The target is a histidine kinase from Gammaproteobacteria, possibly a single domain of it.

Target sequence: MSEHQHIDHDALAELRDVMEDEFVILVNTFLQDADDRLEQLRAGAASEDAEEVRKMAHSFKGSCINIGAPELAERCRTAEQRGRYGDLSDIHDCISAIEAELGAVRQELAHFRDG

Starting nanobody, numbered sequentially like the target: QVQLQESGGGLVQPGGSLRLSCAASGSISSINSMGWYRQVPGKERELVATITRGGSTRFADSARGRFTISRGNAKNTVYLQMNNLKPEDTAVYYCWSLRIPGGIELTWGQGTQVTVSS

Folding the sequences together gives this model.
Amino acid sequence: MSEHQHIDHDALAELRDVMEDEFVILVNTFLQDADDRLEQLRAGAASEDAEEVRKMAHSFKGSCINIGAPELAERCRTAEQRGRYGDLSDIHDCISAIEAELGAVRQELAHFRDG
Amino acid sequence: QVQLQESGGGLVQPGGSLRLSCAASGSISSINSMGWYRQVPGKERELVATITRGGSTRFADSARGRFTISRGNAKNTVYLQMNNLKPEDTAVYYCWSLRIPGGIELTWGQGTQVTVSS
Repeated sequence: MSEHQHIDHDALAELRDVMEDEFVILVNTFLQDADDRLEQLRAGAASEDAEEVRKMAHSFKGSCINIGAPELAERCRTAEQRGRYGDLSDIHDCISAIEAELGAVRQELAHFRDG
Repeated sequence: QVQLQESGGGLVQPGGSLRLSCAASGSISSINSMGWYRQVPGKERELVATITRGGSTRFADSARGRFTISRGNAKNTVYLQMNNLKPEDTAVYYCWSLRIPGGIELTWGQGTQVTVSS
């Protein structure tokens, strides 16, 4: 039984086959953007800027869906909803969940990029 | 959609320099990276240089140390500065851009010829 807990291996394998050399660009771009988005989410939370949290989470969620990271996308969706409704009371828990899942996704994407 | 306009190609002597420009327009707020490929007819295309929105860069081994890539501030313009050009750098250079959110979209420019010849 084959399981991938953090990334969609079949979708990524197809992307890799289609993109060839460009696949490395995609993975590296996603990971750099993800780090930037995480810092922007932290800054928005610290300044209690719900609209900034919503915008950053929305864009990050879209990237996660398209790279094949559905659990990370779901955690971004939760942060987006908090920003949408202006309730940041648990936002640091949301960001911590995003950070933890990003760590796992990074390791799997790095393996997929280098294999 | 994104539109790319390349410029700066031309004929240059060995050892010379050229600066390629690529201006992105349209739905540019979601572009995640831009860069350059080159193509010599009959050979596989080569990824020359990449720059991400955050400023990270990557170069082909053949370009490392001779080429630099930079991004204009908020204009989504990318420059490839090519120094110490050699005949083997002769190729059509294509700008590209990559968007990830809202659907992965890889956009190519029309290409600009660089010829290194005496």

Every structure here is a model, and each effect on binding is a judgment from the predicted interface, not a measurement.

## Design 1: Position 53

What does R53Y do in the binder's CDR2 loop? The starting nanobody cannot be placed reliably on the target, so Arg53 has no assignable contacts.

Result: The design ranks higher and becomes the parent. Tyr53 forms no consistent contact, so the benefit may come from removing a positive charge near the target's Arg37.

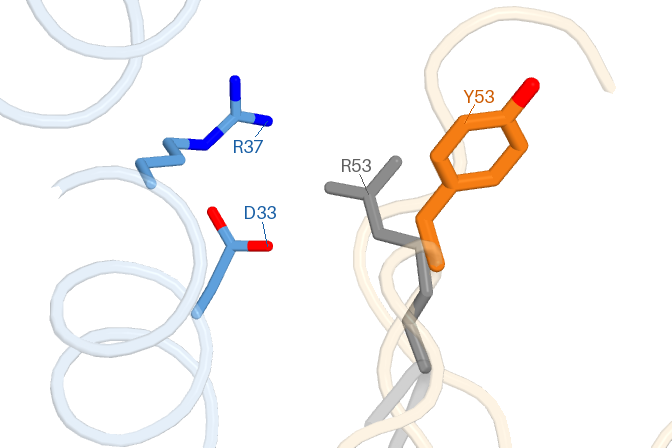
R53Y near Asp33 and Arg37, with the old side chain gray, the new one orange and target residues blue. Throughout, dashed lines are the polar contacts of just the one model drawn; only those that persist from model to model count as bonds in the text.

## Design 2: The CDR3 loop

How does P101H/G102S fare? Pro101 rests against the target's Gly62, and Gly102 grazes its Asn66.

Result: The pair comes out ahead in the prediction and is kept. His101 spreads over the target's Ser59, Gly62 and Ser63, and its backbone hydrogen-bonds to Asn66, while Ser102 stays peripheral. The wider footprint may explain the gain, though neither mutation is tested alone.

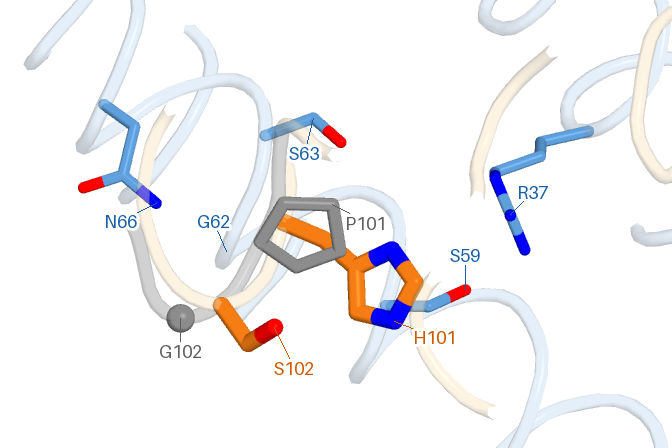
P101H/G102S with the target's Ser59, Gly62, Ser63 and Asn66.

## Design 3: CDR1 and CDR3

What about N32V/S33E/G103S? Asn32 hydrogen-bonds to the target's Asp33 and Ser63, Ser33 bonds to its Thr29, and Gly103 brushes its Asn66.

Result: The design ranks far lower, with no dependable binding position. Valine cannot make Asn32's side-chain bonds, and glutamate brings negative charge toward an acidic helix. Either could contribute.

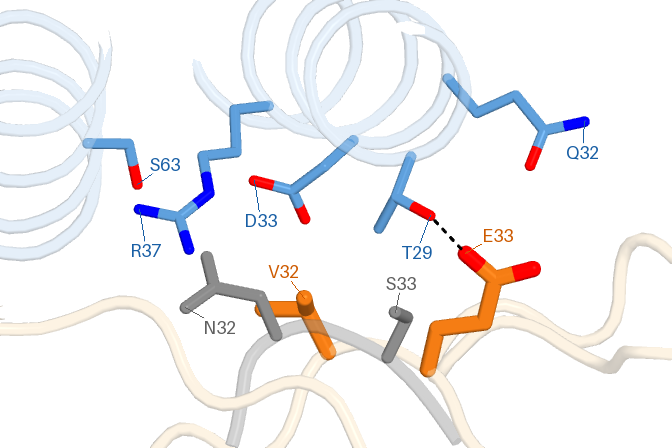
N32V/S33E with the target's Thr29, Asp33 and Ser63.

## Design 4: One methyl group

What happens with T52S? Thr52 lies against the target's Gln32 and hydrogen-bonds to its Asp36.

Result: It falls behind the parent. Ser52 only skims Gln32 and loses the Asp36 bond. In this setting, threonine's methyl probably adds packing and orients the hydroxyl.

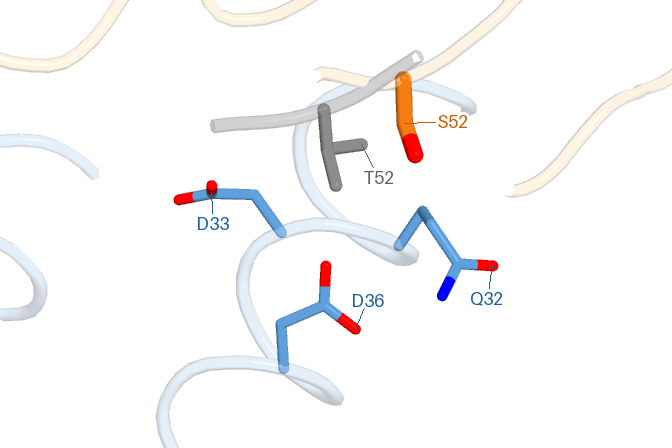
T52S with the target's Gln32 and Asp36.

## Design 5: CDR2 and the base of CDR3

How does Y53S/S56N/W96Q compare? In this parent, Tyr53 grazes the target's Asp33 and Arg37, Ser56 hydrogen-bonds to Asp36, and Trp96 leans on Ile25.

Result: The trio ranks higher and carries forward. Asn56 hydrogen-bonds to the target's Gln32 through both side chain and backbone, while Ser53 and Gln96 make little contact. The binder's Ile104 and Leu106 now reach the target's Met19 and Ile25, respectively. These gains may outweigh the lost links from the binder's Ser33 and Arg45.

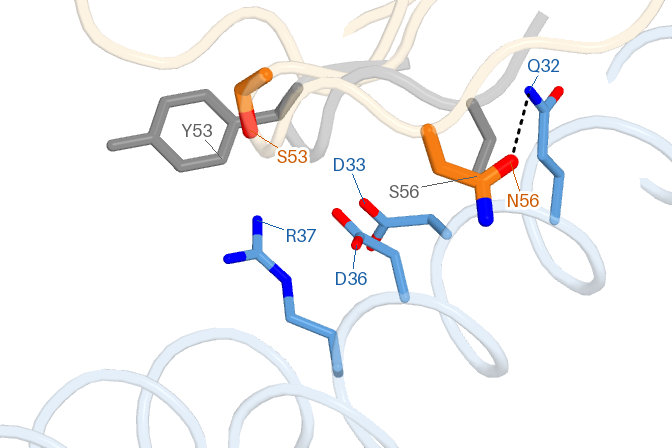
S56N/Y53S with the target's Gln32, Asp36 and Arg37.

## Design 6: Positions 34, 52 and 53

What comes of M34A/T52G/S53F? Met34 makes no regular contact, Thr52 engages the target's Gln32 and Asp36, and Ser53 just reaches its Arg37.

Result: This design comes out ahead and is the new parent. Phe53 lies against the target's Arg37 and Met56, both good partners for an aromatic ring, and the binder's Arg58 gains a salt bridge to Asp36. Ala34 makes no contact. The gains plausibly offset giving up Thr52's contacts and Asn56's bonds to Gln32.

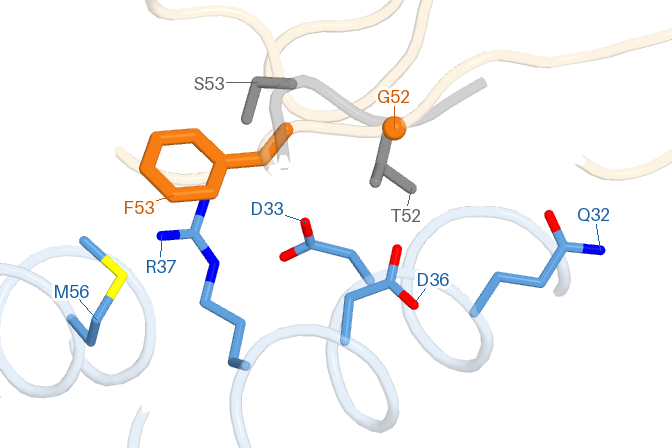
S53F/T52G with the target's Asp36, Arg37 and Met56.

## Design 7: Positions 53 and 106

What does F53N/L106V do? Phe53 covers the target's Arg37 and Met56, and Leu106 sits against its Glu22 and Ile25.

Result: The ranking drops sharply. The binder shifts, putting Asn53 on the target's Glu22 and Val106 on its Asn66, and Arg58's salt bridge breaks. Shrinking two separate hydrophobic contacts may leave too little to hold the original orientation.

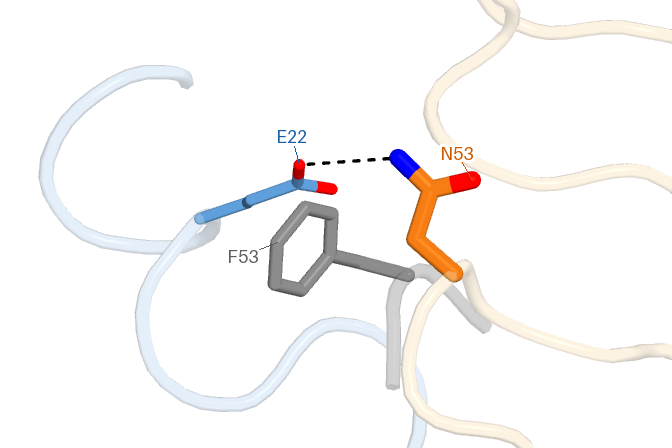
F53N near the target's Glu22, with the old binder laid onto the new pose.

## Design 8: Position 31

What is the effect of I31M? Ile31, in CDR1, makes no lasting contact with the target.

Result: The mutant ranks higher and takes over as parent. Met31 makes no lasting contact either, so the contacts do not explain the gain.

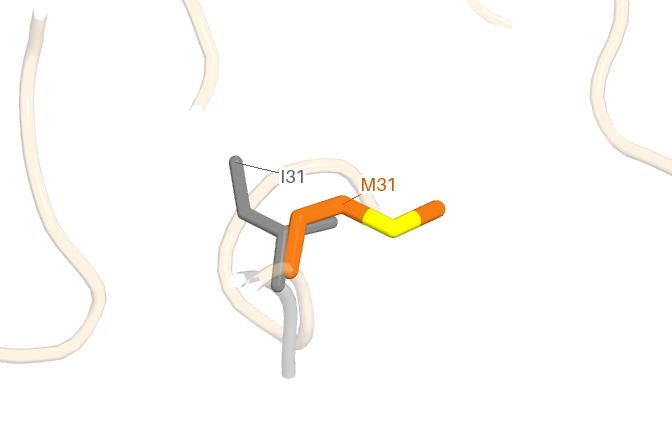
I31M, with no target residue close enough to draw.

## Design 9: Serine at 58

How does R58S fare? Arg58 forms a salt bridge with the target's Asp36, lies along its Gln32 and hydrogen-bonds to that residue's backbone.

Result: It comes out behind in the prediction. Ser58 keeps only a faint contact with Gln32, probably because it lacks both the reach and the charge.

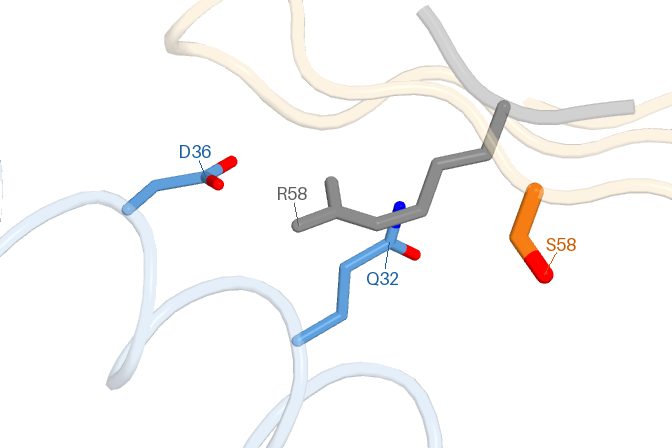
R58S with the target's Gln32 and Asp36.

## Design 10: Position 98

What happens with L98H? Leu98, in CDR3, nestles against the target's Ile25, Leu26 and Thr29.

Result: The design ranks much lower. His98 retains only Thr29, and the binder's Asn32 loses its bonds to the target's Asp33 and Ser63. A polar ring seems a poor match for this greasy patch, and the disturbance appears to spread.

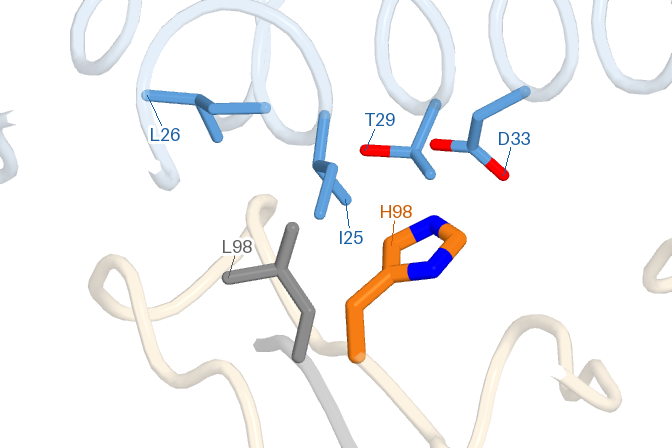
L98H with the target's Ile25, Leu26 and Thr29.

## Design 11: Three hydrophobic swaps

What about F53L/I100L/L106V? Phe53 meets the target's Arg37 and Met56, and Leu106 its Glu22 and Ile25. Ile100 touches the target's Leu26, Thr29, Phe30 and Ser63, with a backbone bond to Asn66.

Result: The parent stays ahead. Leu53 loses Met56, Leu100 trades Thr29 for packing with Asn66, and Val106 loses Ile25. Arg58's salt bridge also disappears. Size and shape seem to matter even among hydrophobic residues.

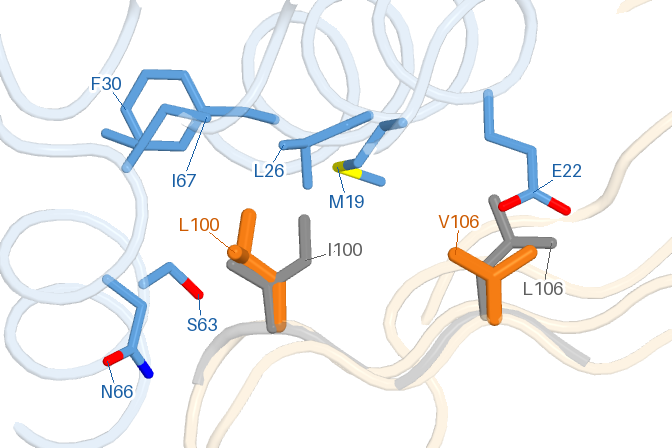
I100L/L106V with the target's Glu22, Leu26, Phe30, Ser63 and Asn66.

## Design 12: Positions 99, 101 and 102

How does R99G/H101P/S102V compare? Arg99 has no stable contact, and Ser102 brushes the target's Asn66. His101 rests on the target's Ser59 and Ser63, its backbone bonding to Ser63 and Asn66.

Result: It lands far behind, and the model cannot settle on a placement. Losing His101's contacts may hurt, but an earlier parent docked with Pro101, so altered loop shape or flexibility could also contribute.

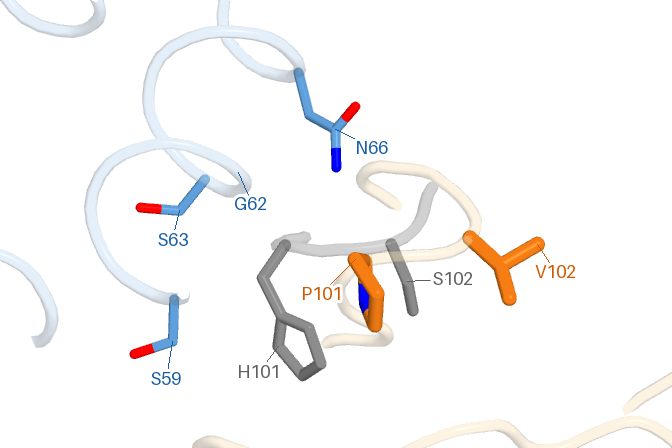
H101P/S102V with the target's Ser59, Ser63 and Asn66.

## Design 13: Positions 53, 54 and 102

What comes of F53R/G54S/S102H? Phe53 lies against the target's Arg37 and Met56, while Gly54 and Ser102 skim its Gln40 and Asn66, respectively.

Result: This set ranks far lower. Arg53 loses Met56 and sits close to the target's Arg37, where like charges probably repel. Ser54 gains a hydrogen bond to Asp36, His102 stays peripheral, and His101 loses its bond to Asn66.

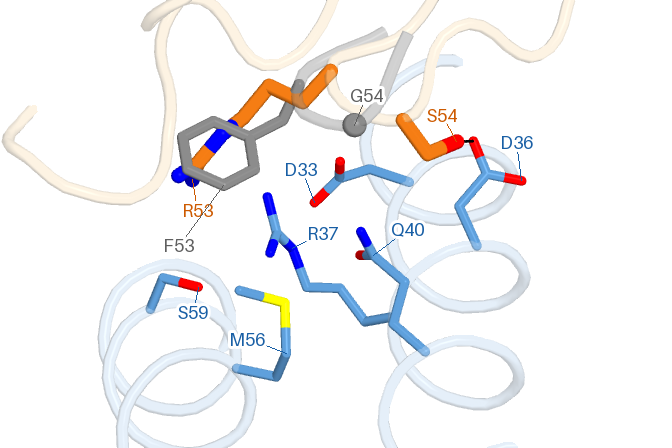
F53R/G54S with the target's Asp36, Arg37, Gln40 and Met56.

## Design 14: Asparagine at 58

What does R58N do? Arg58 links the target's Gln32 and Asp36 through packing, a hydrogen bond and a salt bridge.

Result: The design ranks lower. Asn58 hardly reaches Gln32, although the binder's Asn56 regains a backbone bond there. As with serine, polarity alone seems unable to replace a long, positive side chain.

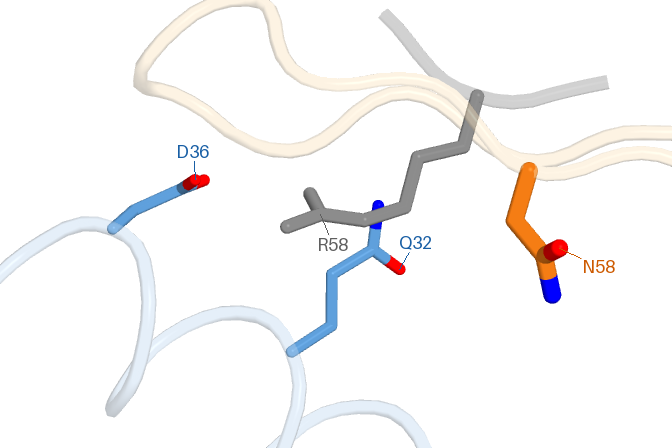
R58N with the target's Gln32 and Asp36.

## Design 15: Along CDR3

What happens with I100V/G103D/L106F? Ile100 contacts the target's Leu26, Thr29, Phe30, Ser63 and Asn66. Gly103 grazes Asn66, and Leu106 meets Glu22 and Ile25.

Result: It comes out well behind in the prediction. Val100 keeps only Ser63 and the backbone bond to Asn66, Asp103 stays marginal, and Phe106 adds the target's Met19. The binder's Asn32 loses its bonds too. Lost packing at position 100 is a plausible cause, though it is not isolated.

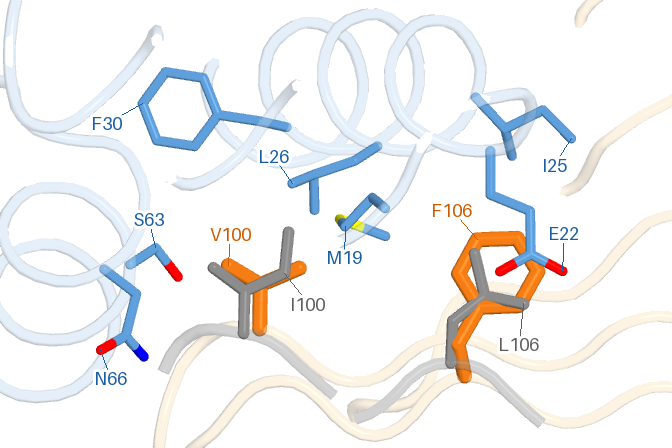
I100V/L106F with the target's Met19, Ile25, Leu26, Phe30 and Ser63.

## Design 16: Positions 53, 101 and 106

How does F53Y/H101M/L106H fare? Phe53 touches the target's Arg37 and Met56, His101 its Ser59, Ser63 and Asn66, and Leu106 its Glu22 and Ile25.

Result: The design ranks far below the parent and has no reliable placement. Earlier parents docked with Tyr53, which casts some suspicion on the CDR3 mutations, but their effects cannot be separated.

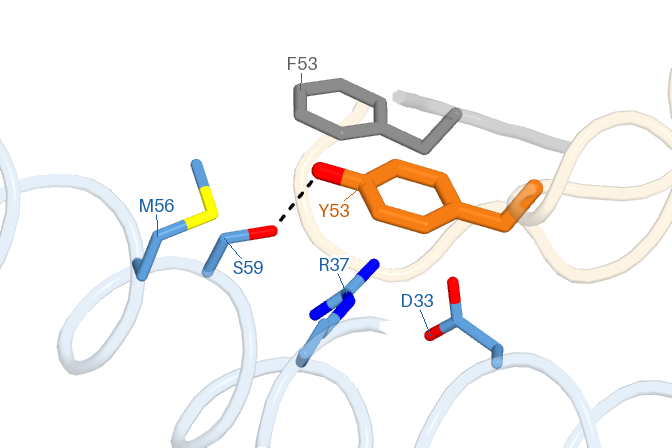
F53Y with the target's Arg37 and Met56.

## What this target wants

Design 8 is the best overall, ranking far above the start with a confidently predicted interface. It carries I31M/M34A/T52G/R53F/S56N/W96Q/P101H/G102S.

Final sequence: QVQLQESGGGLVQPGGSLRLSCAASGSISSMNSAGWYRQVPGKERELVATIGFGGNTRFADSARGRFTISRGNAKNTVYLQMNNLKPEDTAVYYCQSLRIHSGIELTWGQGTQVTVSS

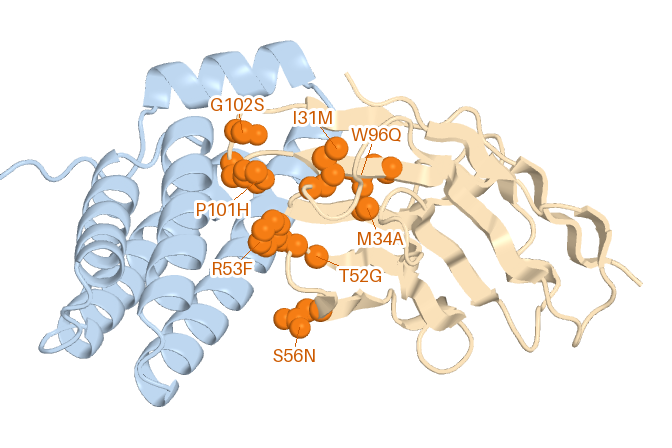
The final complex, with the target pale blue, the binder pale orange and side chains that differ from the start as orange spheres.

The predictions favor a hydrophobic CDR3 against the target's helices. The binder's Leu98, Ile100, Ile104 and Leu106 cover a surface built from Leu15, Met19, Ile25, Leu26, Thr29 and Phe30, and framework residues Tyr37 and Trp108 add packing at Ile25. The binder's Phe53 supplies an aromatic face for the target's Arg37 and Met56.

Around this packing, the models favor well-placed polar groups. The binder's Arg58 offers a long, positive side chain to the target's Asp36, which Asn56 also hydrogen-bonds. The binder's Asn32 bridges the target's Asp33 and Ser63, and the backbone at Ile100 and His101 bonds to Asn66.

Single mutations argue against histidine at binder position 98 and short, neutral residues at 58. With less certainty, the predictions also disfavor positive charge at 53, smaller side chains at 100 and 106, and changes that break Asn32's hydrogen bonds.